# Mutating a minibinder against an Archangium DUF4240 protein

The target is a DUF4240 domain-containing protein from Archangium.

Target sequence: MSQDDIAPWFWEVIERCKPSLATLSEWLESAKREDVENFQRFYLDAATCVAEAWNGPVVDGIEFSEDSTEDFTAWVVSQGRSVWQQAVDSSANQEALVREYWRVSEGEPSAYVAWSTEGVRGEYAGYLAPEAIAHAVYERRFGEDLLDVLAG

Starting binder sequence: GLSPREQRRVFIALTVDYTKYAYAVKRGNYKLAERVRRSIYQRAAEGTPAGRYIKKLIPKMEEIVRRLL

Predicted structure:
Amino acid sequence: MSQDDIAPWFWEVIERCKPSLATLSEWLESAKREDVENFQRFYLDAATCVAEAWNGPVVDGIEFSEDSTEDFTAWVVSQGRSVWQQAVDSSANQEALVREYWRVSEGEPSAYVAWSTEGVRGEYAGYLAPEAIAHAVYERRFGEDLLDVLAG
Amino acid sequence: GLSPREQRRVFIALTVDYTKYAYAVKRGNYKLAERVRRSIYQRAAEGTPAGRYIKKLIPKMEEIVRRLL
Repeated sequence: MSQDDIAPWFWEVIERCKPSLATLSEWLESAKREDVENFQRFYLDAATCVAEAWNGPVVDGIEFSEDSTEDFTAWVVSQGRSVWQQAVDSSANQEALVREYWRVSEGEPSAYVAWSTEGVRGEYAGYLAPEAIAHAVYERRFGEDLLDVLAG
Repeated sequence: GLSPREQRRVFIALTVDYTKYAYAVKRGNYKLAERVRRSIYQRAAEGTPAGRYIKKLIPKMEEIVRRLL
């Protein structure tokens, strides 16, 4: 998986919508079916790039669990292209990003601290992350599971 | 136990996780795929109402994913 496989419009959507899940959900509600599918593909591609570059740094004596690693990679994608590029380019950058992630989460590492849930309504209340909302919106709009589309 | 709304949220989250798993397998990234799968099992084992619900769903989800791969 390479950085060049992620379309620039994906990052434009992230930049335009962050930090608002309400704004992102509105985009997903109005986007073409194919664009919702590709949003999720690019999100997963971006997260995979970070995970593949991940060297498991021990930061201040703390090692990352599998859950914490997934939370961190999602947080990196949510920061936008520039921060994502730093993480992908060098595992050395990951230590600094982990410290920033811990600082903004106040010691409670969660991928979902990147997005505000203010204004999210209806059946999307309680979802805390873009990938979950994309799945929920897709199922509601099209009656199909993104798992079948993306993994099939 | 979980309300129907909570069950739906847990189901969607699990579906996302298995999409991540399947996506990694299809790209040949088996280390990442197994990390995702271990994360799913860890949450299933936590002894919470959500974990018990995940545990019930895992066999069906893995059958679906196996057929897709």

Every structure and outcome here is a model's prediction, not an experimental result.

## Round 1: I12M/K26Y

Q: What is the predicted net effect on binding when the starting binder, the first parent sequence, becomes I12M/K26Y?

A: Essentially none. In the binder's first helix, I12 rests against target Y127, and methionine extends that contact to H135 and A136. Meanwhile, Y26 gives up the lysine's hydrogen bonds to the backbone of target A151 and G152. Gain and loss may cancel, though neither mutation is tested alone. The parent sequence stays.

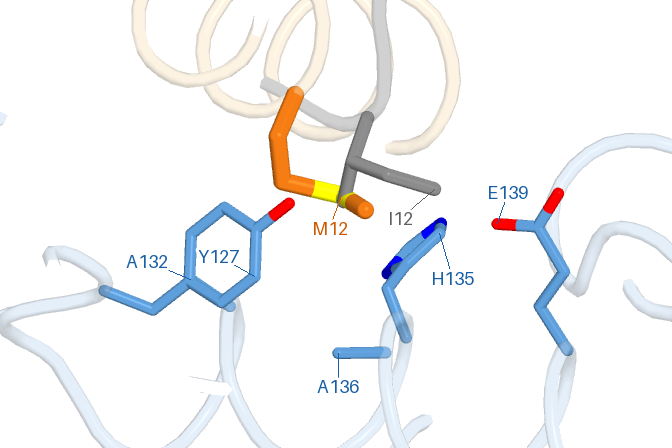
I12M near target Y127, H135 and A136, with the old side chain gray, the new one orange and target residues blue. Each close-up shows one of several predicted models, with close polar atoms joined by dashes; some don't hold up in repeat predictions, and the text doesn't count them.

## Round 2: V16A

Q: Is V16A predicted to enhance, reduce or leave unchanged the affinity for the target?

A: To enhance it. The first-helix valine lies against target E131 and H135, while alanine keeps only H135. Binder I12 gains contact with H135 and binder R35 forms a salt bridge with target E70, although binder K20 loses its bridge to E131. A smaller side chain may let the helix settle more comfortably. V16A is carried forward.

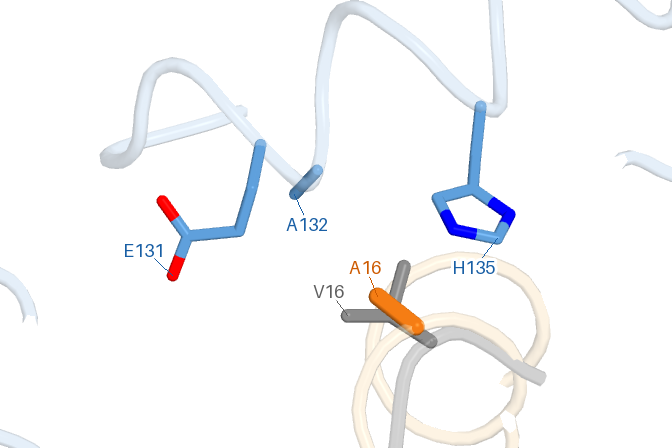
V16A beside target E131, A132 and H135.

## Round 3: R5Q

Q: Does R5Q compromise predicted recognition of the target?

A: No, recognition is about the same. Near the start of the first helix, arginine only grazes target G122, and glutamine similarly brushes G122 and A125. So peripheral a position probably has little use for the charge. The parent sequence is kept.

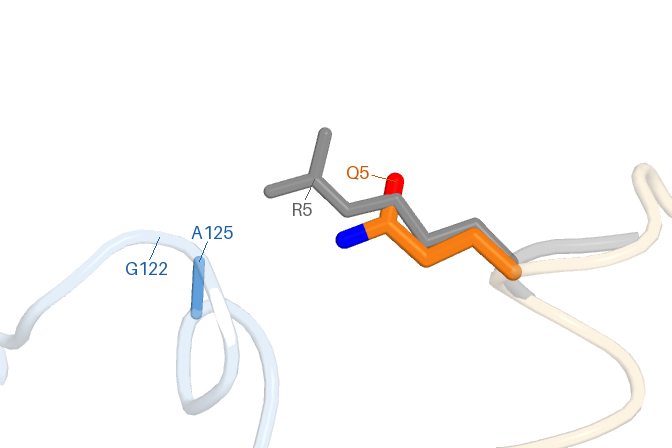
R5Q near target G122 and A125.

## Round 4: A16K

Q: Is the A16K version expected to bind better than the parent sequence?

A: No, it is predicted to be a far poorer binder. Alanine sits against target H135, but with lysine the binder cannot be placed reliably, so its new contacts are unknown. A long, charged side chain plausibly lacks room here, even with acidic target E131 nearby. A16 stays.

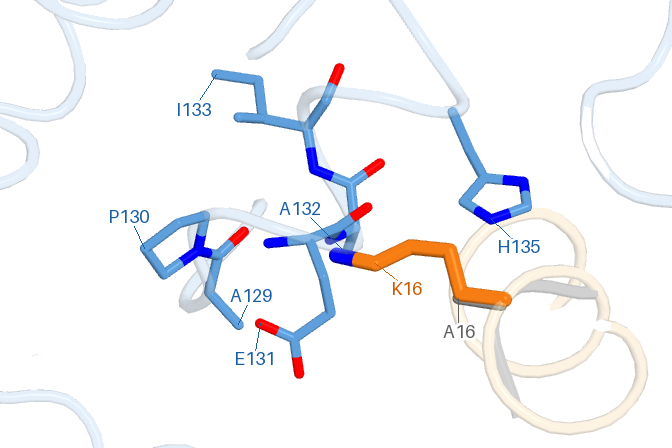
A16K laid onto the parent's pose, near target E131, A132 and H135.

## Round 5: K20L/L68A

Q: What net effect on binding is predicted for K20L/L68A?

A: A large net loss. Binder K20, in the first helix, lies against target L44, forms a salt bridge with E70 and hydrogen-bonds to T73. Binder L68, in the third helix, covers target L147 and A151. The variant has no trustworthy binding pose. Leucine cannot make lysine's polar bonds and alanine offers less hydrophobic surface, so either mutation could be responsible. Both are dropped.

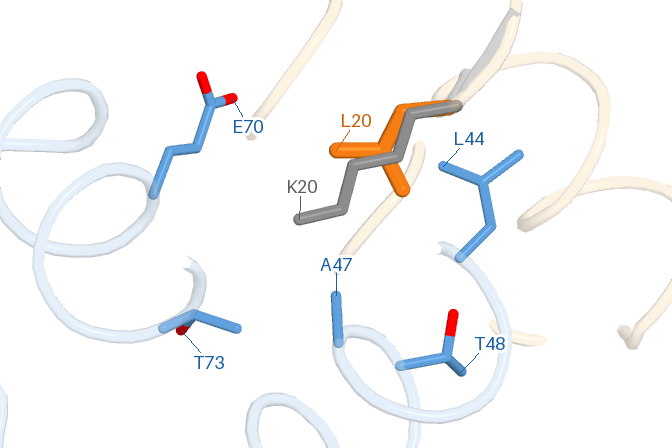
K20L among target L44, T48, E70 and T73.

## Round 6: V36Y/I64Y

Q: Is V36Y/I64Y expected to be affinity-enhancing, affinity-reducing or neutral?

A: Strongly affinity-reducing, by prediction. In the second helix, Y36 touches target E70 just as valine does. In the third, Y64 trades a faint contact with target L147 for one with A151. Farther off, binder R9 loses its hold on target A125 and Y127, and binder D17 comes near the like-charged target E70. The added bulk may shift the binder, but the blame cannot be divided between the tyrosines. Neither is kept.

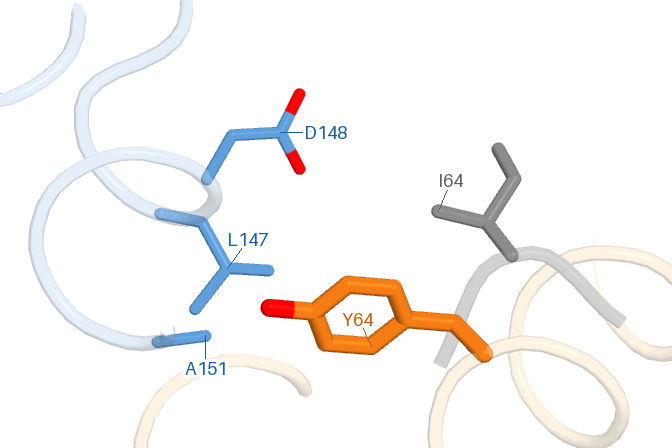
I64Y near target L147, D148 and A151.

## Round 7: S39T

Q: In the model, does S39T impair recognition of the target?

A: No, it is essentially unaffected. The second-helix serine touches target E66 and D67 and hydrogen-bonds to D67, whereas threonine only skims D67. Binder T19 gains a hydrogen bond to target H135, which may compensate. The serine's bond appears dispensable, but the parent sequence stands.

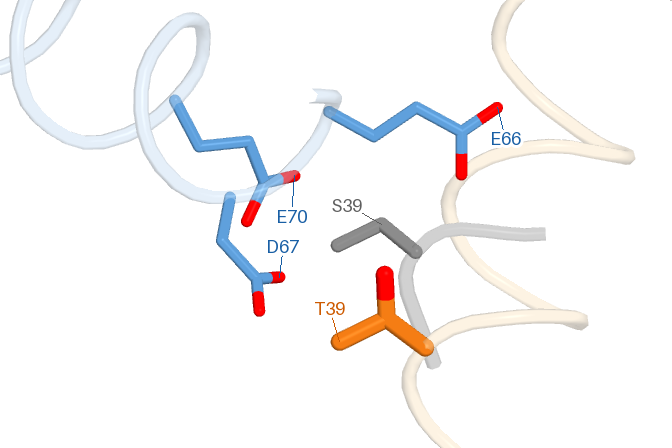
S39T beside target E66, D67 and E70.

## Round 8: Q42F

Q: Does Q42F make a better predicted binder than the parent sequence?

A: No, they are on par. The second-helix glutamine hydrogen-bonds to the backbone of target D67, and phenylalanine instead leans against that residue. Binder R35 also loses its salt bridge with target E70. An aromatic ring seems to be tolerated beside this acidic patch without adding anything. Q42 remains.

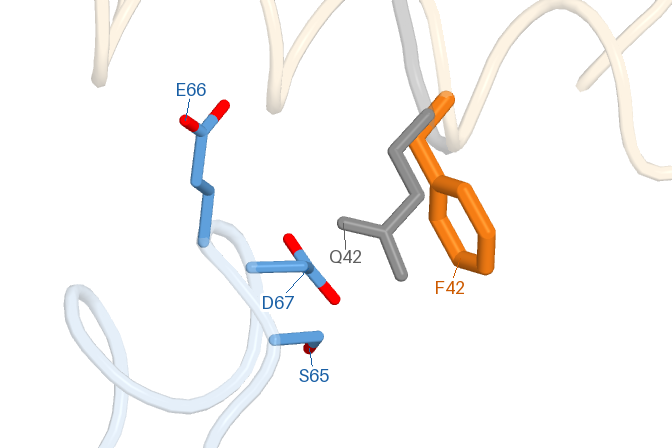
Q42F near target S65, E66 and D67.

## Round 9: R27L

Q: What happens to predicted binding overall when the parent sequence acquires R27L?

A: It falls sharply. Late in the first helix, arginine forms a salt bridge with target D45. With leucine, the model finds no convincing placement for the binder. A hydrophobic side chain cannot pair with a carboxylate, which suggests that positive charge matters here. R27 is retained.

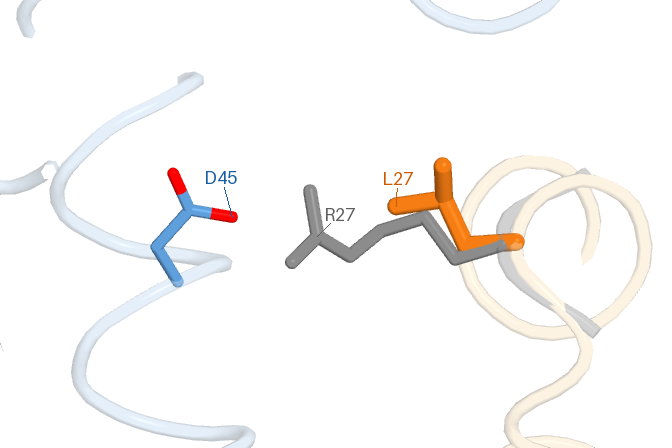
R27L laid onto the parent's pose, near target D45.

## Round 10: R35Y

Q: Does the prediction class R35Y as affinity-enhancing, affinity-reducing or neutral?

A: Affinity-reducing. The second-helix arginine lies along target E66 and T69 and forms a salt bridge with E70. Tyrosine keeps the first pair of contacts and hydrogen-bonds to T69, but the bridge is gone, and binder D17 ends up near E70. A neutral hydroxyl is probably a poor substitute for a positive charge on this acidic surface. The mutation is discarded.

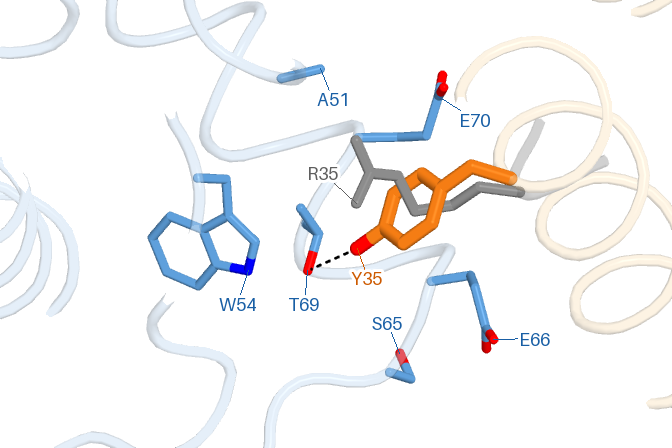
R35Y among target E66, T69 and E70.

## Round 11: A16L

Q: Is recognition of the target predicted to suffer with A16L?

A: Yes, it is compromised. Alanine touches target H135, while leucine reaches E131 and A132 as well. The extra contact brings no benefit, perhaps because leucine holds the binder's first helix away from its best fit. This agrees with alanine outperforming valine and lysine. A16 is kept.

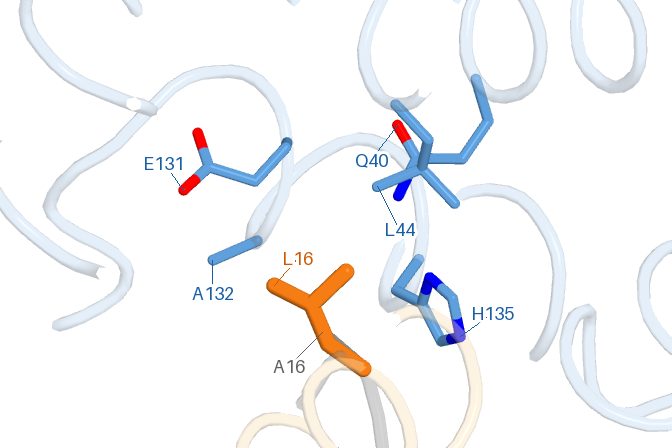
A16L against target E131, A132 and H135.

## Round 12: A24L

Q: Is the A24L version a better binder than the parent sequence, as modelled?

A: Yes, it is the better predicted binder. This first-helix alanine has no consistent contact with the target, but leucine reaches target T48, which binder L32 stops touching. Binder A16 also gains contact with target E131, and binder T19 hydrogen-bonds to H135. Leucine probably fills spare room next to the threonine. A24L joins V16A in the parent sequence.

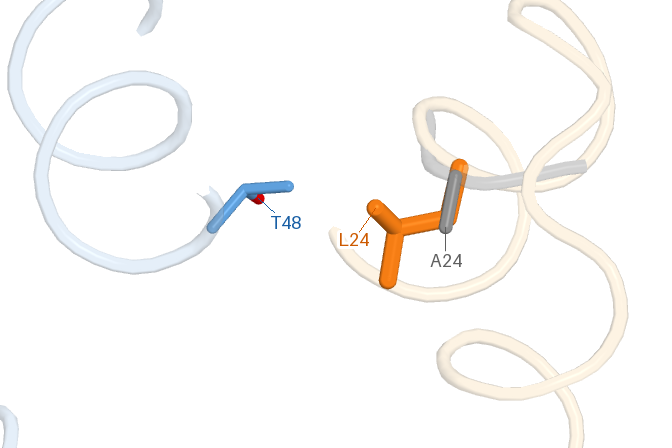
A24L next to target T48.

## Round 13: R8H/Q42R

Q: What is the computed net effect of R8H/Q42R on binding?

A: A net gain. In the first helix, H8 gives up the arginine's salt bridge with target E139 and only brushes Y127 and E139. In the second, Q42 is by now only loosely in touch with target E66 and D67, and arginine forms salt bridges with both. That charge pairing is a plausible source of the gain, but neither mutation is tested alone. Both are carried forward.

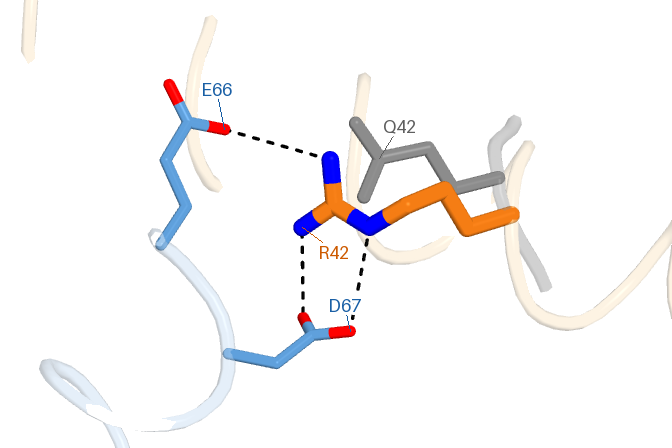
Q42R facing target E66 and D67.

## Round 14: A16Y

Q: Is A16Y predicted to raise affinity, lower it or leave it alone?

A: To lower it greatly. Alanine now touches target E131 and H135, and tyrosine adds Q40 and L44. As with leucine, reaching more of the target goes with a poorer result, consistent with a space too tight for a large side chain. A16 stays.

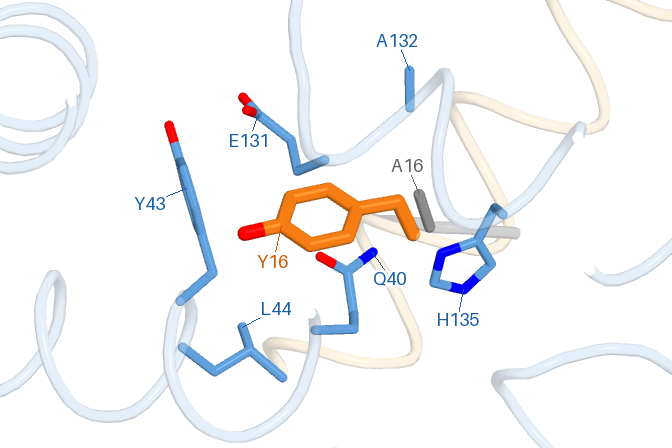
A16Y among target Q40, L44, E131 and H135.

## Round 15: N29H

Q: Does N29H weaken modelled recognition of the target?

A: No, it is much the same. In the loop after the first helix, asparagine hydrogen-bonds to target E52. Histidine preserves that bond and adds contact with T48, while binder K26 loses its bond to the backbone of target G152. Either polar side chain seems adequate for the glutamate. The parent sequence is unchanged.

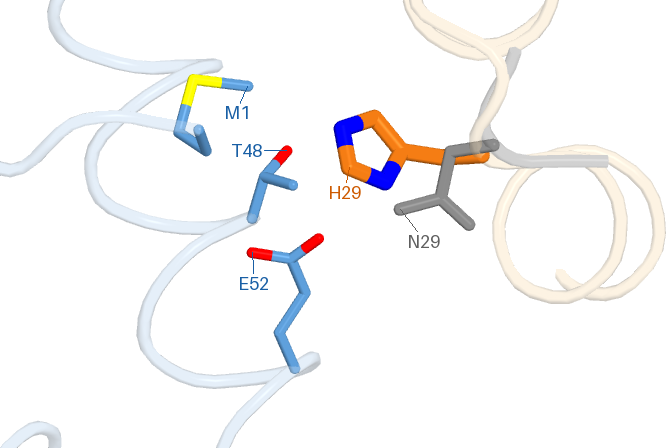
N29H near target M1, T48 and E52.

## Round 16: A13D

Q: Is the A13D version predicted to outperform the parent sequence?

A: No, the two are about level. The first-helix alanine lightly touches target Y127 and A132, and aspartate rests more fully against Y127. The new charge makes no salt bridge, and this position may be exposed enough to tolerate it. The mutation is not adopted.

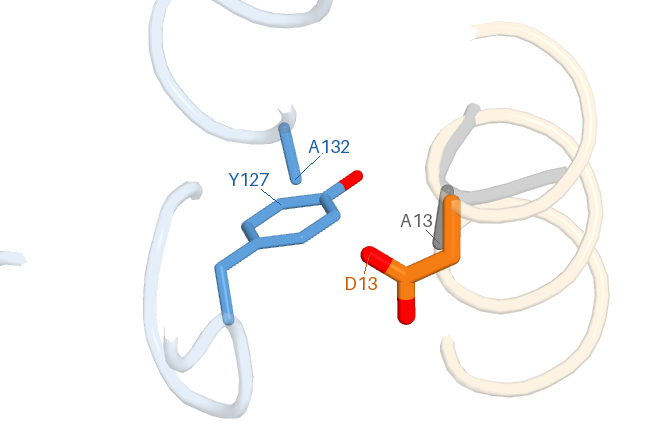
A13D beside target Y127 and A132.

## Round 17: R27K/N29R

Q: What net change in binding is expected from R27K/N29R?

A: No appreciable change is predicted. In this parent, binder R27 lies against target M1, with no salt bridge to D45, and lysine does likewise. In the loop, R29 turns the hydrogen bond with target E52 into a salt bridge. Unlike leucine, lysine preserves the charge at position 27, which may explain the tolerance, although R29 could mask a cost. Neither is carried forward.

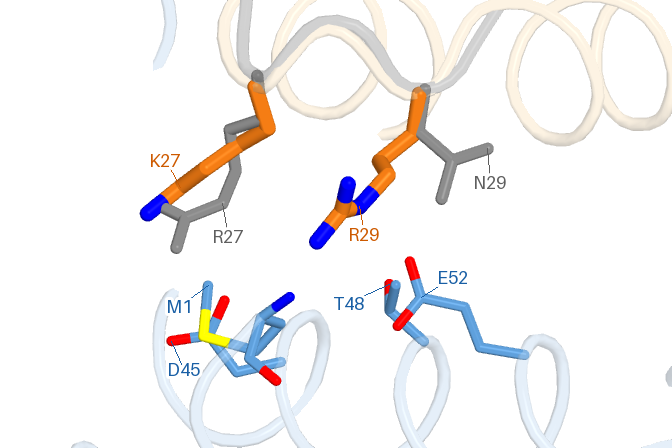
N29R and R27K near target M1, D45, T48 and E52.

## Round 18: L32I

Q: Is L32I affinity-enhancing, affinity-reducing or neutral in the prediction?

A: Neutral. Early in the second helix, leucine and isoleucine both rest against target A51. They match in size and hydrophobicity, and the different branching appears not to matter. The parent sequence stands.

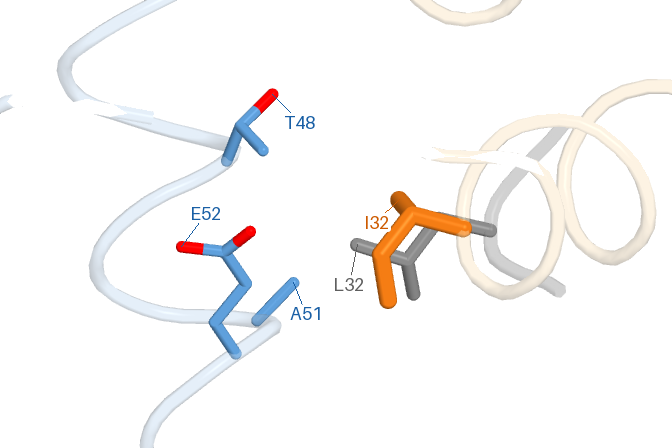
L32I near target T48, A51 and E52.

## The best design

The best design carries R8H/V16A/A24L/Q42R. It is predicted to bind far better than the starting binder, with a confidently modelled interface.

Final sequence: GLSPREQHRVFIALTADYTKYAYLVKRGNYKLAERVRRSIYRRAAEGTPAGRYIKKLIPKMEEIVRRLL

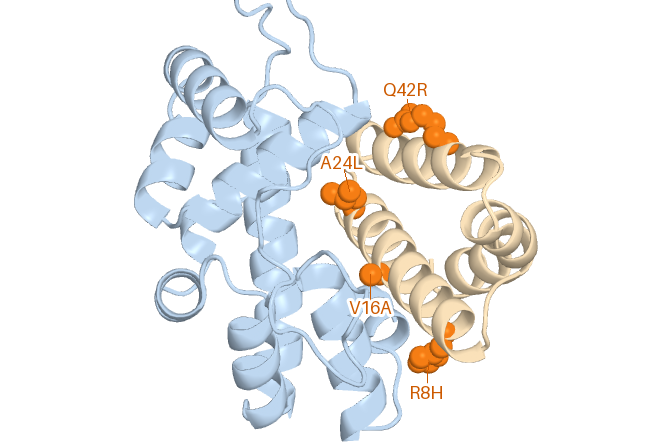
The whole final complex, with the target pale blue, the binder pale orange and side chains that differ from the start as orange spheres.

## What this target wants from a binder

The binder's first helix carries most of the modelled interface. Binder R9 and I12 lie against target Y127, T15 and T19 against L147, and Y23 against L44 and L150, with a hydrogen bond to D45. Binder K26 bonds to the target's terminal backbone, while V65 and L68 add hydrophobic cover over target L147.

The predictions favor a very small side chain at binder position 16, facing target E131 and H135, where alanine beats valine, leucine, lysine and tyrosine. At position 24 they favor the larger leucine, which reaches target T48.

They also favor positive charge toward the target's acidic surface: binder R27 near D45, and R35 near E66 and E70. Binder K20, R38 and R42 fit that pattern through salt bridges with target E70, E66 or D67, though their separate contributions are not established. Binder position 29 accepts several polar partners for target E52, and positions 5, 13, 32 and 39 tolerate the substitutions tried.

The predictions argue against bulk at position 16, against R27L and R35Y, and against the pairs K20L/L68A and V36Y/I64Y.